Mutating a nanobody against a PD-(D/E)XK nuclease domain

The target was a PD-(D/E)XK nuclease domain-containing protein, and the sequence used may be a single domain of it. Its binding site combined a largely polar loop bearing a methionine with a neighboring cluster of aromatic and aliphatic side chains.

Target sequence: MDRPQGNIANSSGTVLEQNVVSTFKAKGFEVVKYSFWEKNKNKYGGELILKNVPFESIYGHKAYTEFLLKSKKYNLEIRIECKWQQSPGSVDEKLPYLYLNCVESMLENHIIIIIDGGGYKEGALKWIKESARTRKYQNSNMKNIQIMNIVEFMTWANNNF

Starting nanobody sequence: QVQLQESGGGLVQAGGSLRLSCAVSGSIRSINAAGWYRQAPGKQREFVASITSEGITNYRDSVKGRFTISRDNAKNTVYLQMNSLKPEDTAVYYCNANLSRVDRPQLVSEYWGQGTQVTVSS

Predicted complex (target, then binder):
């Protein structure tokens, strides 16, 4: 879901975003807006959840993902996108667009897409999971794209952080 | 704890060959993907070659047919065989790997080596 500057999520996006924030705050990560961090990087420690993280889309437009997880302790940078849909709708058709942006536009080699709400069609979820697993359309083949629901994400975070 | 160490660089005449090695040390569970990048003075770092855990390779167009990437899983080592070297191949070559550690098997992290100099004289 593309949102304007100002970073106010709708109720669907707020649920997943609040879970990501709460999870990593409990693990000692500092939550900072990307634009504030970018201008004053030396004021911040090595364990961060950056919010409202920009990229240039495959259409050449400025776009944002919800988070960038940065950790010196764990030696990683992970871009995190949150997608929530409770009933079938046009968001299913946007999953290929999201996937192509992960492959072609986002700078990070590790990307987690959190998809939940129960409303995505099975074929859309299967397609994006299989595409990530097989590295579909990747030129360098260096990207690790993981698809998770919120329970899987929290389990992953608790097992690794 | 995890370290990537490049070796095999040096000075070589145009048309010659070098084999770069990237030894991965530490308690690693798996290398998800690994590759080589290079940077000449005053230029941006550029992709050279990559290899996935499934053995899928990719190459920058300018090195395709001359360079071969491979891996030895038993030694946790990634190789770049560079043949028919040209002066424009002169650069510091960096190993890059996305890998997981034994103690965090589901957490894939990115690691870089310190680089090895390759100089191709005419």
């Amino acid at each position: 879901m593309d949102r304007p500057q100002g970073n106010i999520a709708n109720s669907s996006g707020t649920v997943l975003e609040q879970n990501v924030v709460s999870t990593f705050k409990a693990k000692g990560f500092e939550v900072v807006k990307y634009s504030f961090w970018e201008k004053n990087k030396n004021k911040y420690g090595g364990e961060l959840i950056l919010k409202n993280v920009p990229f240039e889309s495959i259409y050449g437009h400025k776009a944002y993902t919800e988070f960038l997880l940065k950790s010196k302790k764990y030696n990683l940078e992970i871009r995190i996108e949150c997608k929530w849909q409770q009933s079938p709708g046009s968001v299913d058709e946007k999953l290929p667009y999201l996937y192509l942006n992960c492959v072609e536009s986002m700078l990070e080699n590790h990307i987690i897409i959190i998809i939940d709400g129960g409303g995505y069609k099975e074929g859309a979820l299967k397609w994006i999971k299989e595409s990530a697993r097989t590295r579909k359309y990747q030129n360098s083949n260096m990207k690790n794209i993981q698809i998770m629901n919120i329970v899987e994400f929290m389990t992953w975070a608790n097992n690794n952080f | 704890q995890v370290q990537l160490q490049e070796s095999g660089g040096g000075l070589v005449q145009a048309g010659g060959s070098l084999r770069l090695s990237c030894a991965v040390s530490g308690s690693i569970r798996s290398i998800n993907a690994a590759g080589w990048y290079r940077q000449a003075p005053g230029k941006q770092r550029e992709f050279v070659a990559s290899i996935t855990s499934e053995g899928i390779t990719n190459y920058r167009d300018s090195v395709k047919g001359r360079f071969t990437i491979s891996r030895d899983n038993a030694k946790n080592t990634v190789y770049l065989q560079m043949n028919s070297l040209k002066p424009e191949d002169t650069a510091v070559y960096y190993c890059n790997a996305n890998l997981s550690r034994v103690d965090r098997p589901q957490l894939v992290s990115e690691y870089w080596g310190q680089g090895t100099q390759v100089t191709v004289s005419s």

Residues are numbered sequentially along each chain, not by an antibody scheme. All structures and changes in binding were computed, not measured.

At the start, the nanobody's CDR1 and CDR2 met the target loop from R135 to M142, while CDR3 also reached the cluster of target Y74, L76, W156 and F161. Each round mutated the running best nanobody, and only improvements were carried forward.

Round 1 combined A33→V in CDR1 with T52→E in CDR2. A33 had rested against target M142, and T52 against target R135. Predicted affinity decreased sharply relative to the running best. No reliable pose emerged, so although valine may have crowded the methionine, neither mutation could be singled out.

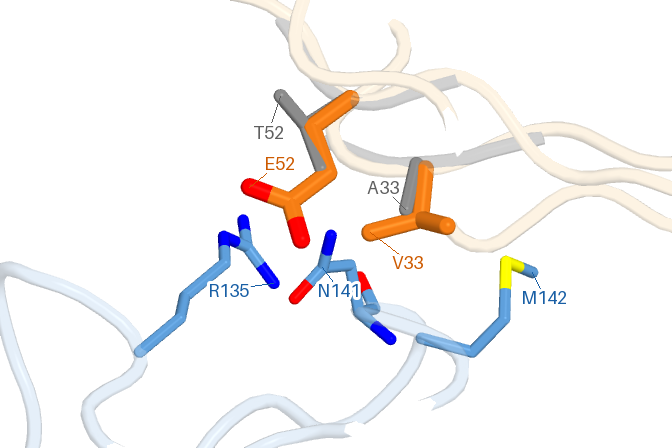
A33→V and T52→E laid onto the earlier pose near target R135, N141 and M142, with old side chains gray, new ones orange and target residues blue. Here and below, any dashes link polar atoms that lie close in one sampled model; the text follows the consensus of the predictions, so the two can differ.

Round 2 tried S50→N in CDR2, where serine hydrogen-bonded to the backbone of target S140 and lay against target M142. In silico, affinity declined. The variant could not be placed with confidence; the larger amide perhaps fitted poorly so near the loop.

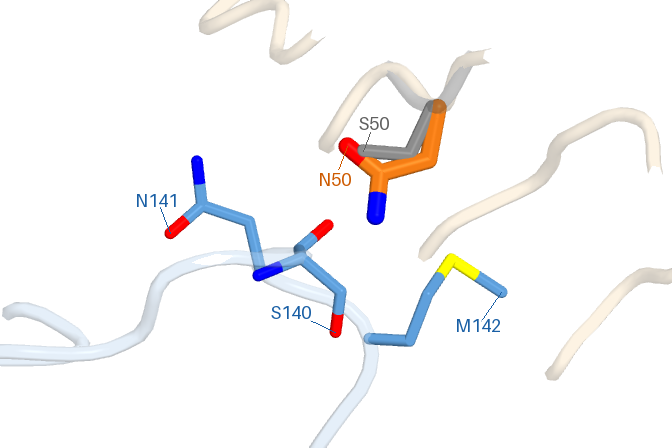
S50→N laid onto the earlier pose beside target S140, N141 and M142.

Round 3 paired N58→Y in CDR2 with Y111→M in CDR3. N58 had hydrogen-bonded to the backbone of target N139, and Y111 had leaned on target N75. The complex was predicted to be much less stable. Its geometry was uncertain, and losing either contact could have contributed.

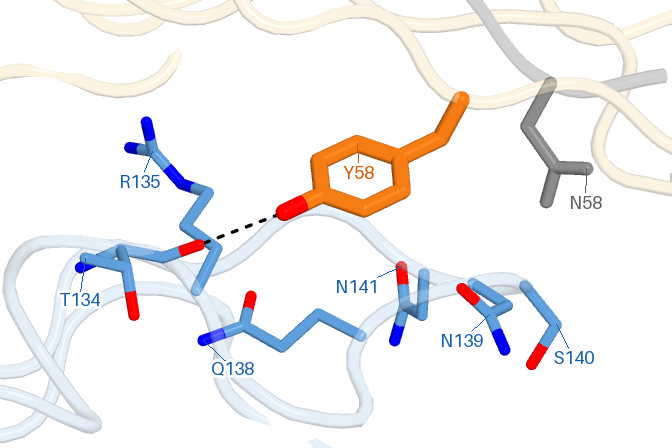
N58→Y beside target T134, R135 and Q138 through N141.

Round 4 made G35→L in CDR1, at a glycine that only grazed target M142. This rendered the modelled binder far less sticky toward the target. No dependable pose was found, but a site occupied by glycine may simply have lacked room for leucine.

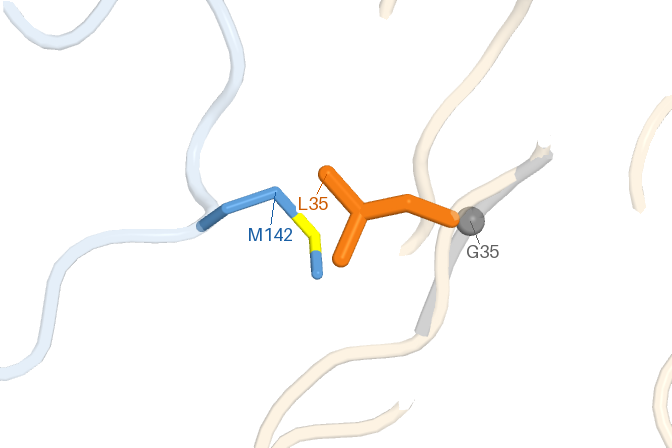
G35→L laid onto the earlier pose near target M142.

Round 5 introduced V108→D in CDR3, where the valine's backbone hydrogen-bonded to target H110. The computed effect on binding was strongly unfavorable, and the pose was unresolved. Aspartate offers the same backbone groups, so the cost more plausibly came from putting a charge in place of a nonpolar side chain.

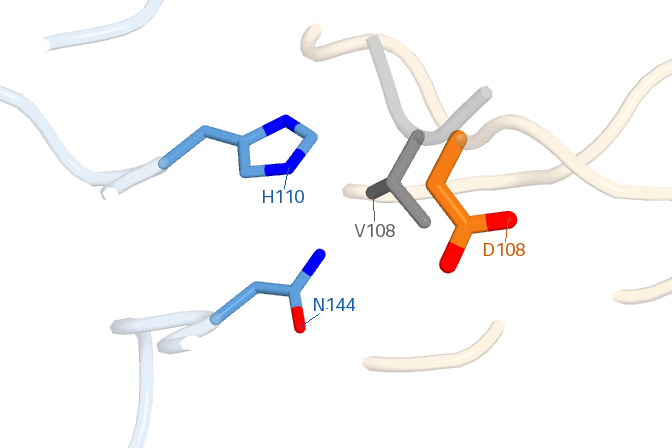
V108→D laid onto the earlier pose near target H110 and N144.

Round 6 tested N32→Y in CDR1. The asparagine had hydrogen-bonded to target R135 through both backbone and side chain. Predicted engagement of the target was essentially unchanged, and the mutation was not kept. Tyrosine only brushed R135, suggesting that those bonds added little net stability.

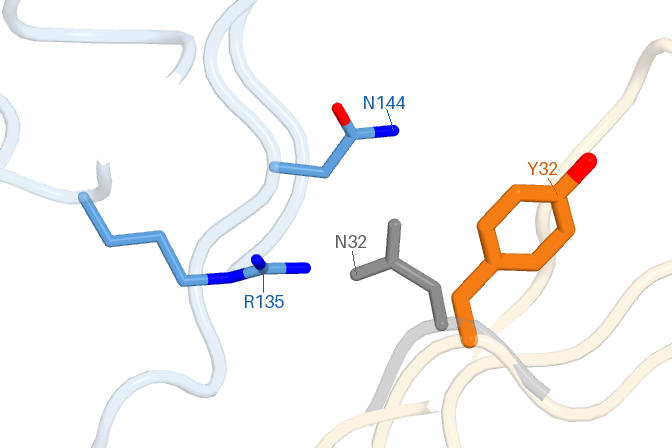
N32→Y beside target R135 and N144.

Round 7 joined S50→E to L107→Y in CDR3. S50 had contacted target S140 and M142, while L107 nestled among target Y74, L76, W156, N160 and F161. Predicted affinity fell far below that of the running best, with no trustworthy pose. Either larger side chain might have overfilled its site or buried a polar group.

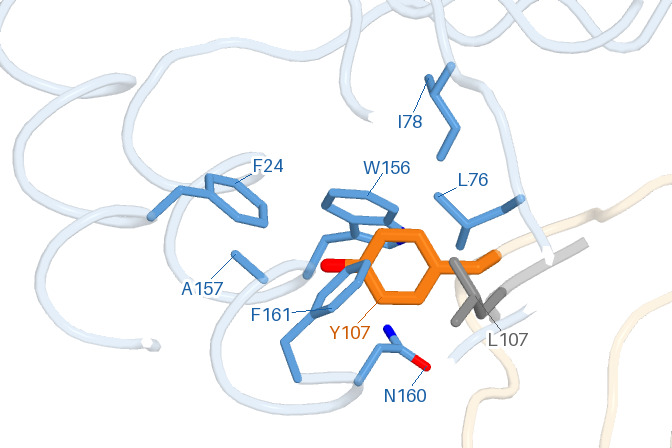
L107→Y laid onto the earlier pose among target residues including L76, W156, N160 and F161.

Round 8 combined N58→T with P105→N in CDR3. N58 had bonded to the backbone of target N139, and P105 had scarcely reached target N160. In silico, affinity declined steeply. No convincing pose was available to explain this, though a lost hydrogen bond or a floppier CDR3 were both possible.

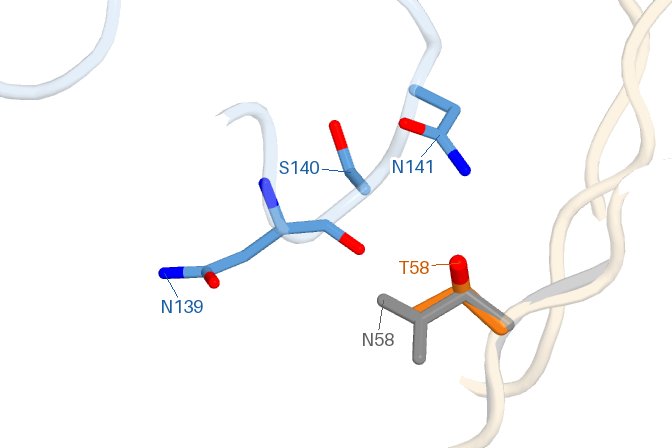
N58→T laid onto the earlier pose near target N139, S140 and N141.

Round 9 paired A34→V in CDR1 with E110→D in CDR3. A34 had lightly touched target M142, while E110 hydrogen-bonded to target N109 and, through its backbone, to target N75. The complex was predicted to be much more stable, and this variant became the running best.

V34 and D110 only grazed target M142 and N109, respectively, but the pose shifted. Framework Y37 gained a hydrogen bond to the backbone of target M142, framework F47 met target N141, and binder A33 moved from target M142 to R135. Binder N32 and S50 lost hydrogen bonds to target R135 and S140. The benefit probably came from this reseating, which could not be assigned to either mutation alone.

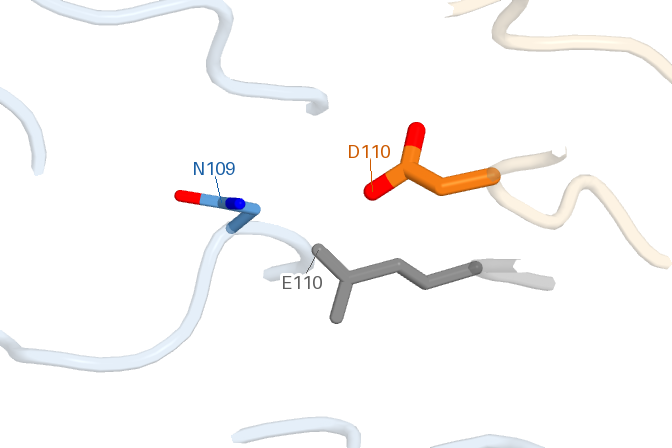
E110→D beside target N109.

Round 10 tried A33→G with N58→S, at residues now resting on target R135 and Q138, respectively. The pair left the modelled binder less sticky. In another shifted pose, G33 skimmed target M142, while S58 lay against target S140 and hydrogen-bonded to target N141 and the N139 backbone. Further bonds formed elsewhere, but binder Y37 lost its hold on target M142 and binder F47 left target N141. Those losses may have outweighed the new bonds.

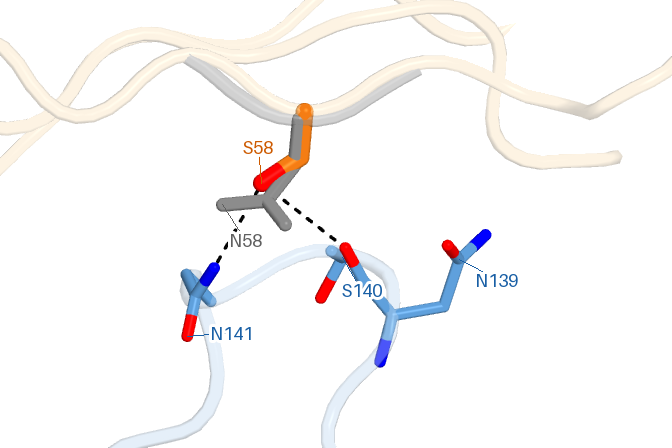
N58→S near target N139, S140 and N141, with the old binder laid onto the new pose.

Round 11 made N58→D alone, again at the residue lying against target Q138. Its computed effect on binding was strongly unfavorable, and no reliable pose resulted. Because aspartate is nearly the same shape as asparagine, the likely cause was the added charge or the loss of a hydrogen-bond donor near the loop's carbonyls.

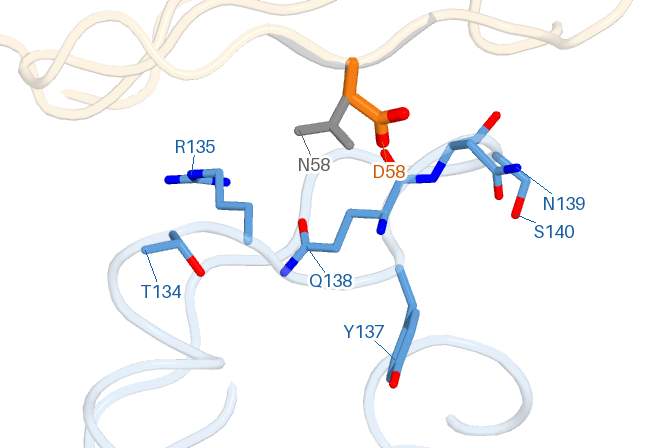
N58→D laid onto the earlier pose near target T134, R135 and Y137 through S140.

Round 12 combined G35→K with the reversal D110→E. G35 had been in faint contact with target M142, and D110 with target N109. The predicted outcome was a large loss of engagement. K35 just reached N109, and the pose shifted, restoring contacts of binder S109, E110 and Y111 with target Y74 and N75. Binder Y37 again came away from target M142, a plausible cost for which either mutation could have been responsible.

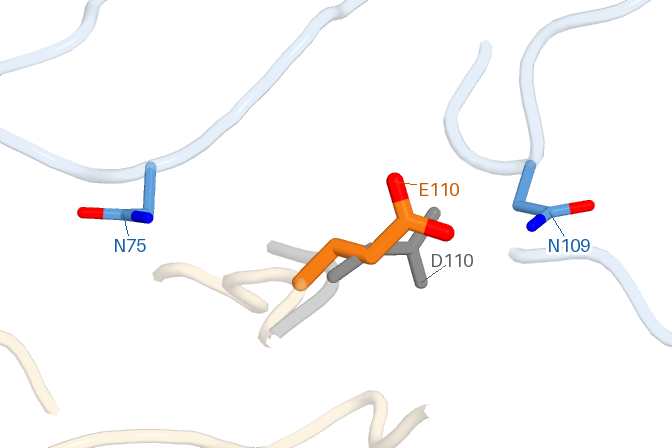
D110→E near target N75 and N109, with the old binder laid onto the new pose.

Round 13 paired G35→P with I56→Y in CDR2. G35 had sat at the edge of target M142, and I56 against target T134. Predicted affinity decreased greatly relative to the running best, leaving the pose uncertain. Proline may have distorted the backbone, or tyrosine may have been too bulky.

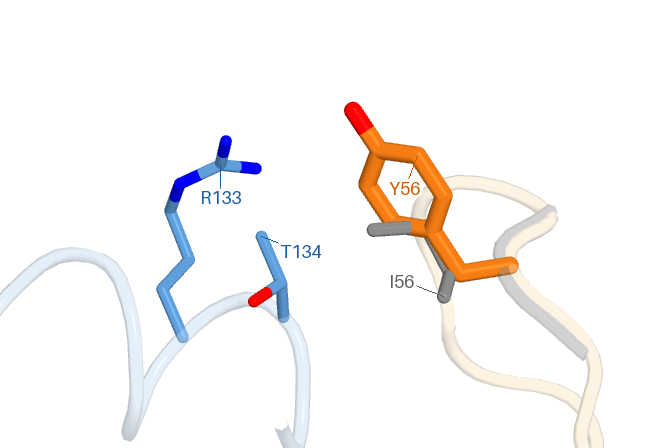
I56→Y laid onto the earlier pose near target R133 and T134.

Round 14 introduced N32→V with E54→D in CDR2. N32 had by now only glancing contact with target R135 and N144, and E54 formed a salt bridge with target R133, having originally paired with R135. In silico, affinity improved, and both mutations were carried forward. V32 kept the same light contacts and D54 kept the salt bridge, while binder A33 lost its contact with R135. The contacts did not explain the gain, though a shorter acid might pair at less cost in flexibility.

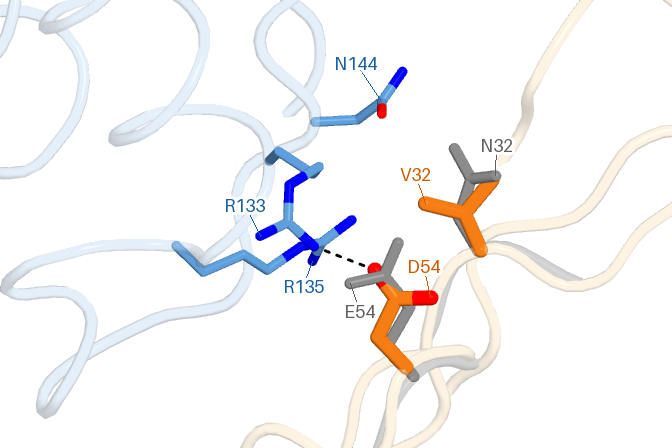
E54→D and N32→V with target R133, R135 and N144.

Round 15 tested S50→Y, where serine lay against target M142. The complex was predicted to be far less stable. Tyrosine reached both target R135 and M142, but binder Y37 and F47 lost their packing against the methionine, and binder N58 traded packing on target Q138 for a bond to its backbone. The ring seemingly displaced better contacts than it made.

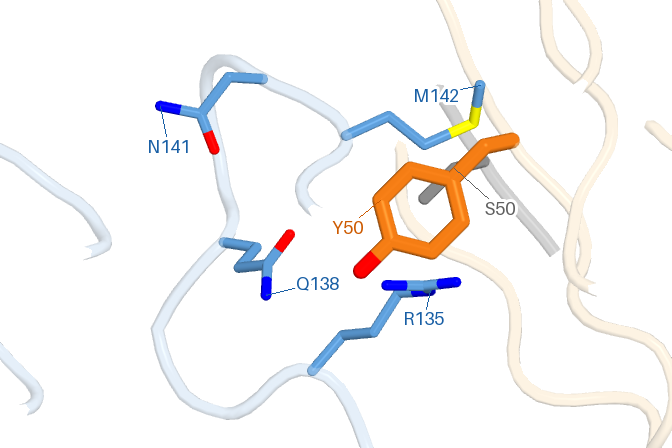
S50→Y among target R135, Q138, N141 and M142.

Round 16 made N98→Q in CDR3, where asparagine hydrogen-bonded to target R135. This rendered the modelled binder stickier, and the mutation was kept. Glutamine retained that bond, added one to the backbone of target M142, and settled against target H110 and M142. Its extra methylene probably supplied the necessary reach.

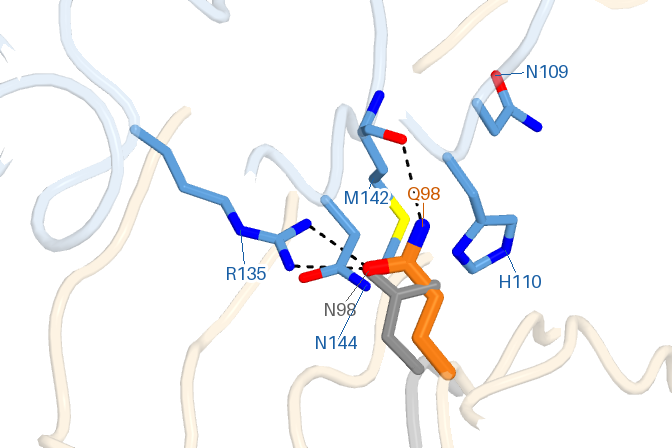
N98→Q among target N109, H110, R135, M142 and N144.

The best design overall carried N32→V, A34→V, E54→D, N98→Q and E110→D. It was predicted to bind far better than the starting nanobody, with a confidently modelled interface.

Final nanobody sequence: QVQLQESGGGLVQAGGSLRLSCAVSGSIRSIVAVGWYRQAPGKQREFVASITSDGITNYRDSVKGRFTISRDNAKNTVYLQMNSLKPEDTAVYYCNAQLSRVDRPQLVSDYWGQGTQVTVSS

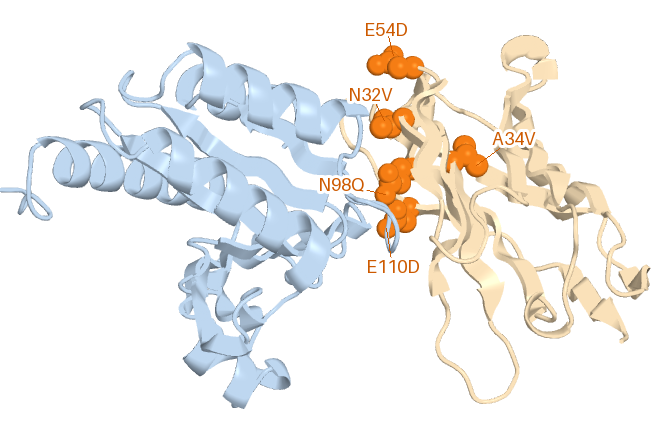
The final complex, with the target pale blue, the binder pale orange and side chains that differ from the start as orange spheres.

The predictions favored a binder that surrounded target M142 without crowding it: aromatic Y37 and F47, a small serine at 50, and a glutamine at 98 long enough to join Y37 in bonding to the methionine's backbone. They also favored an acid at binder 54 facing target R133 and a neutral asparagine at 58. In CDR3, the favored design placed L107 in the target's hydrophobic cluster and nonpolar V108 against target H110, with D110 hydrogen-bonding to target N109 and H110. The valines at 32 and 34 and aspartates at 54 and 110 were supported only as members of their mutation pairs.

The predictions argued against larger side chains at binder 35 and 50 and against aspartate at 58 or 108. Above all, they disfavored new contacts gained at the expense of the framework's hold on target M142.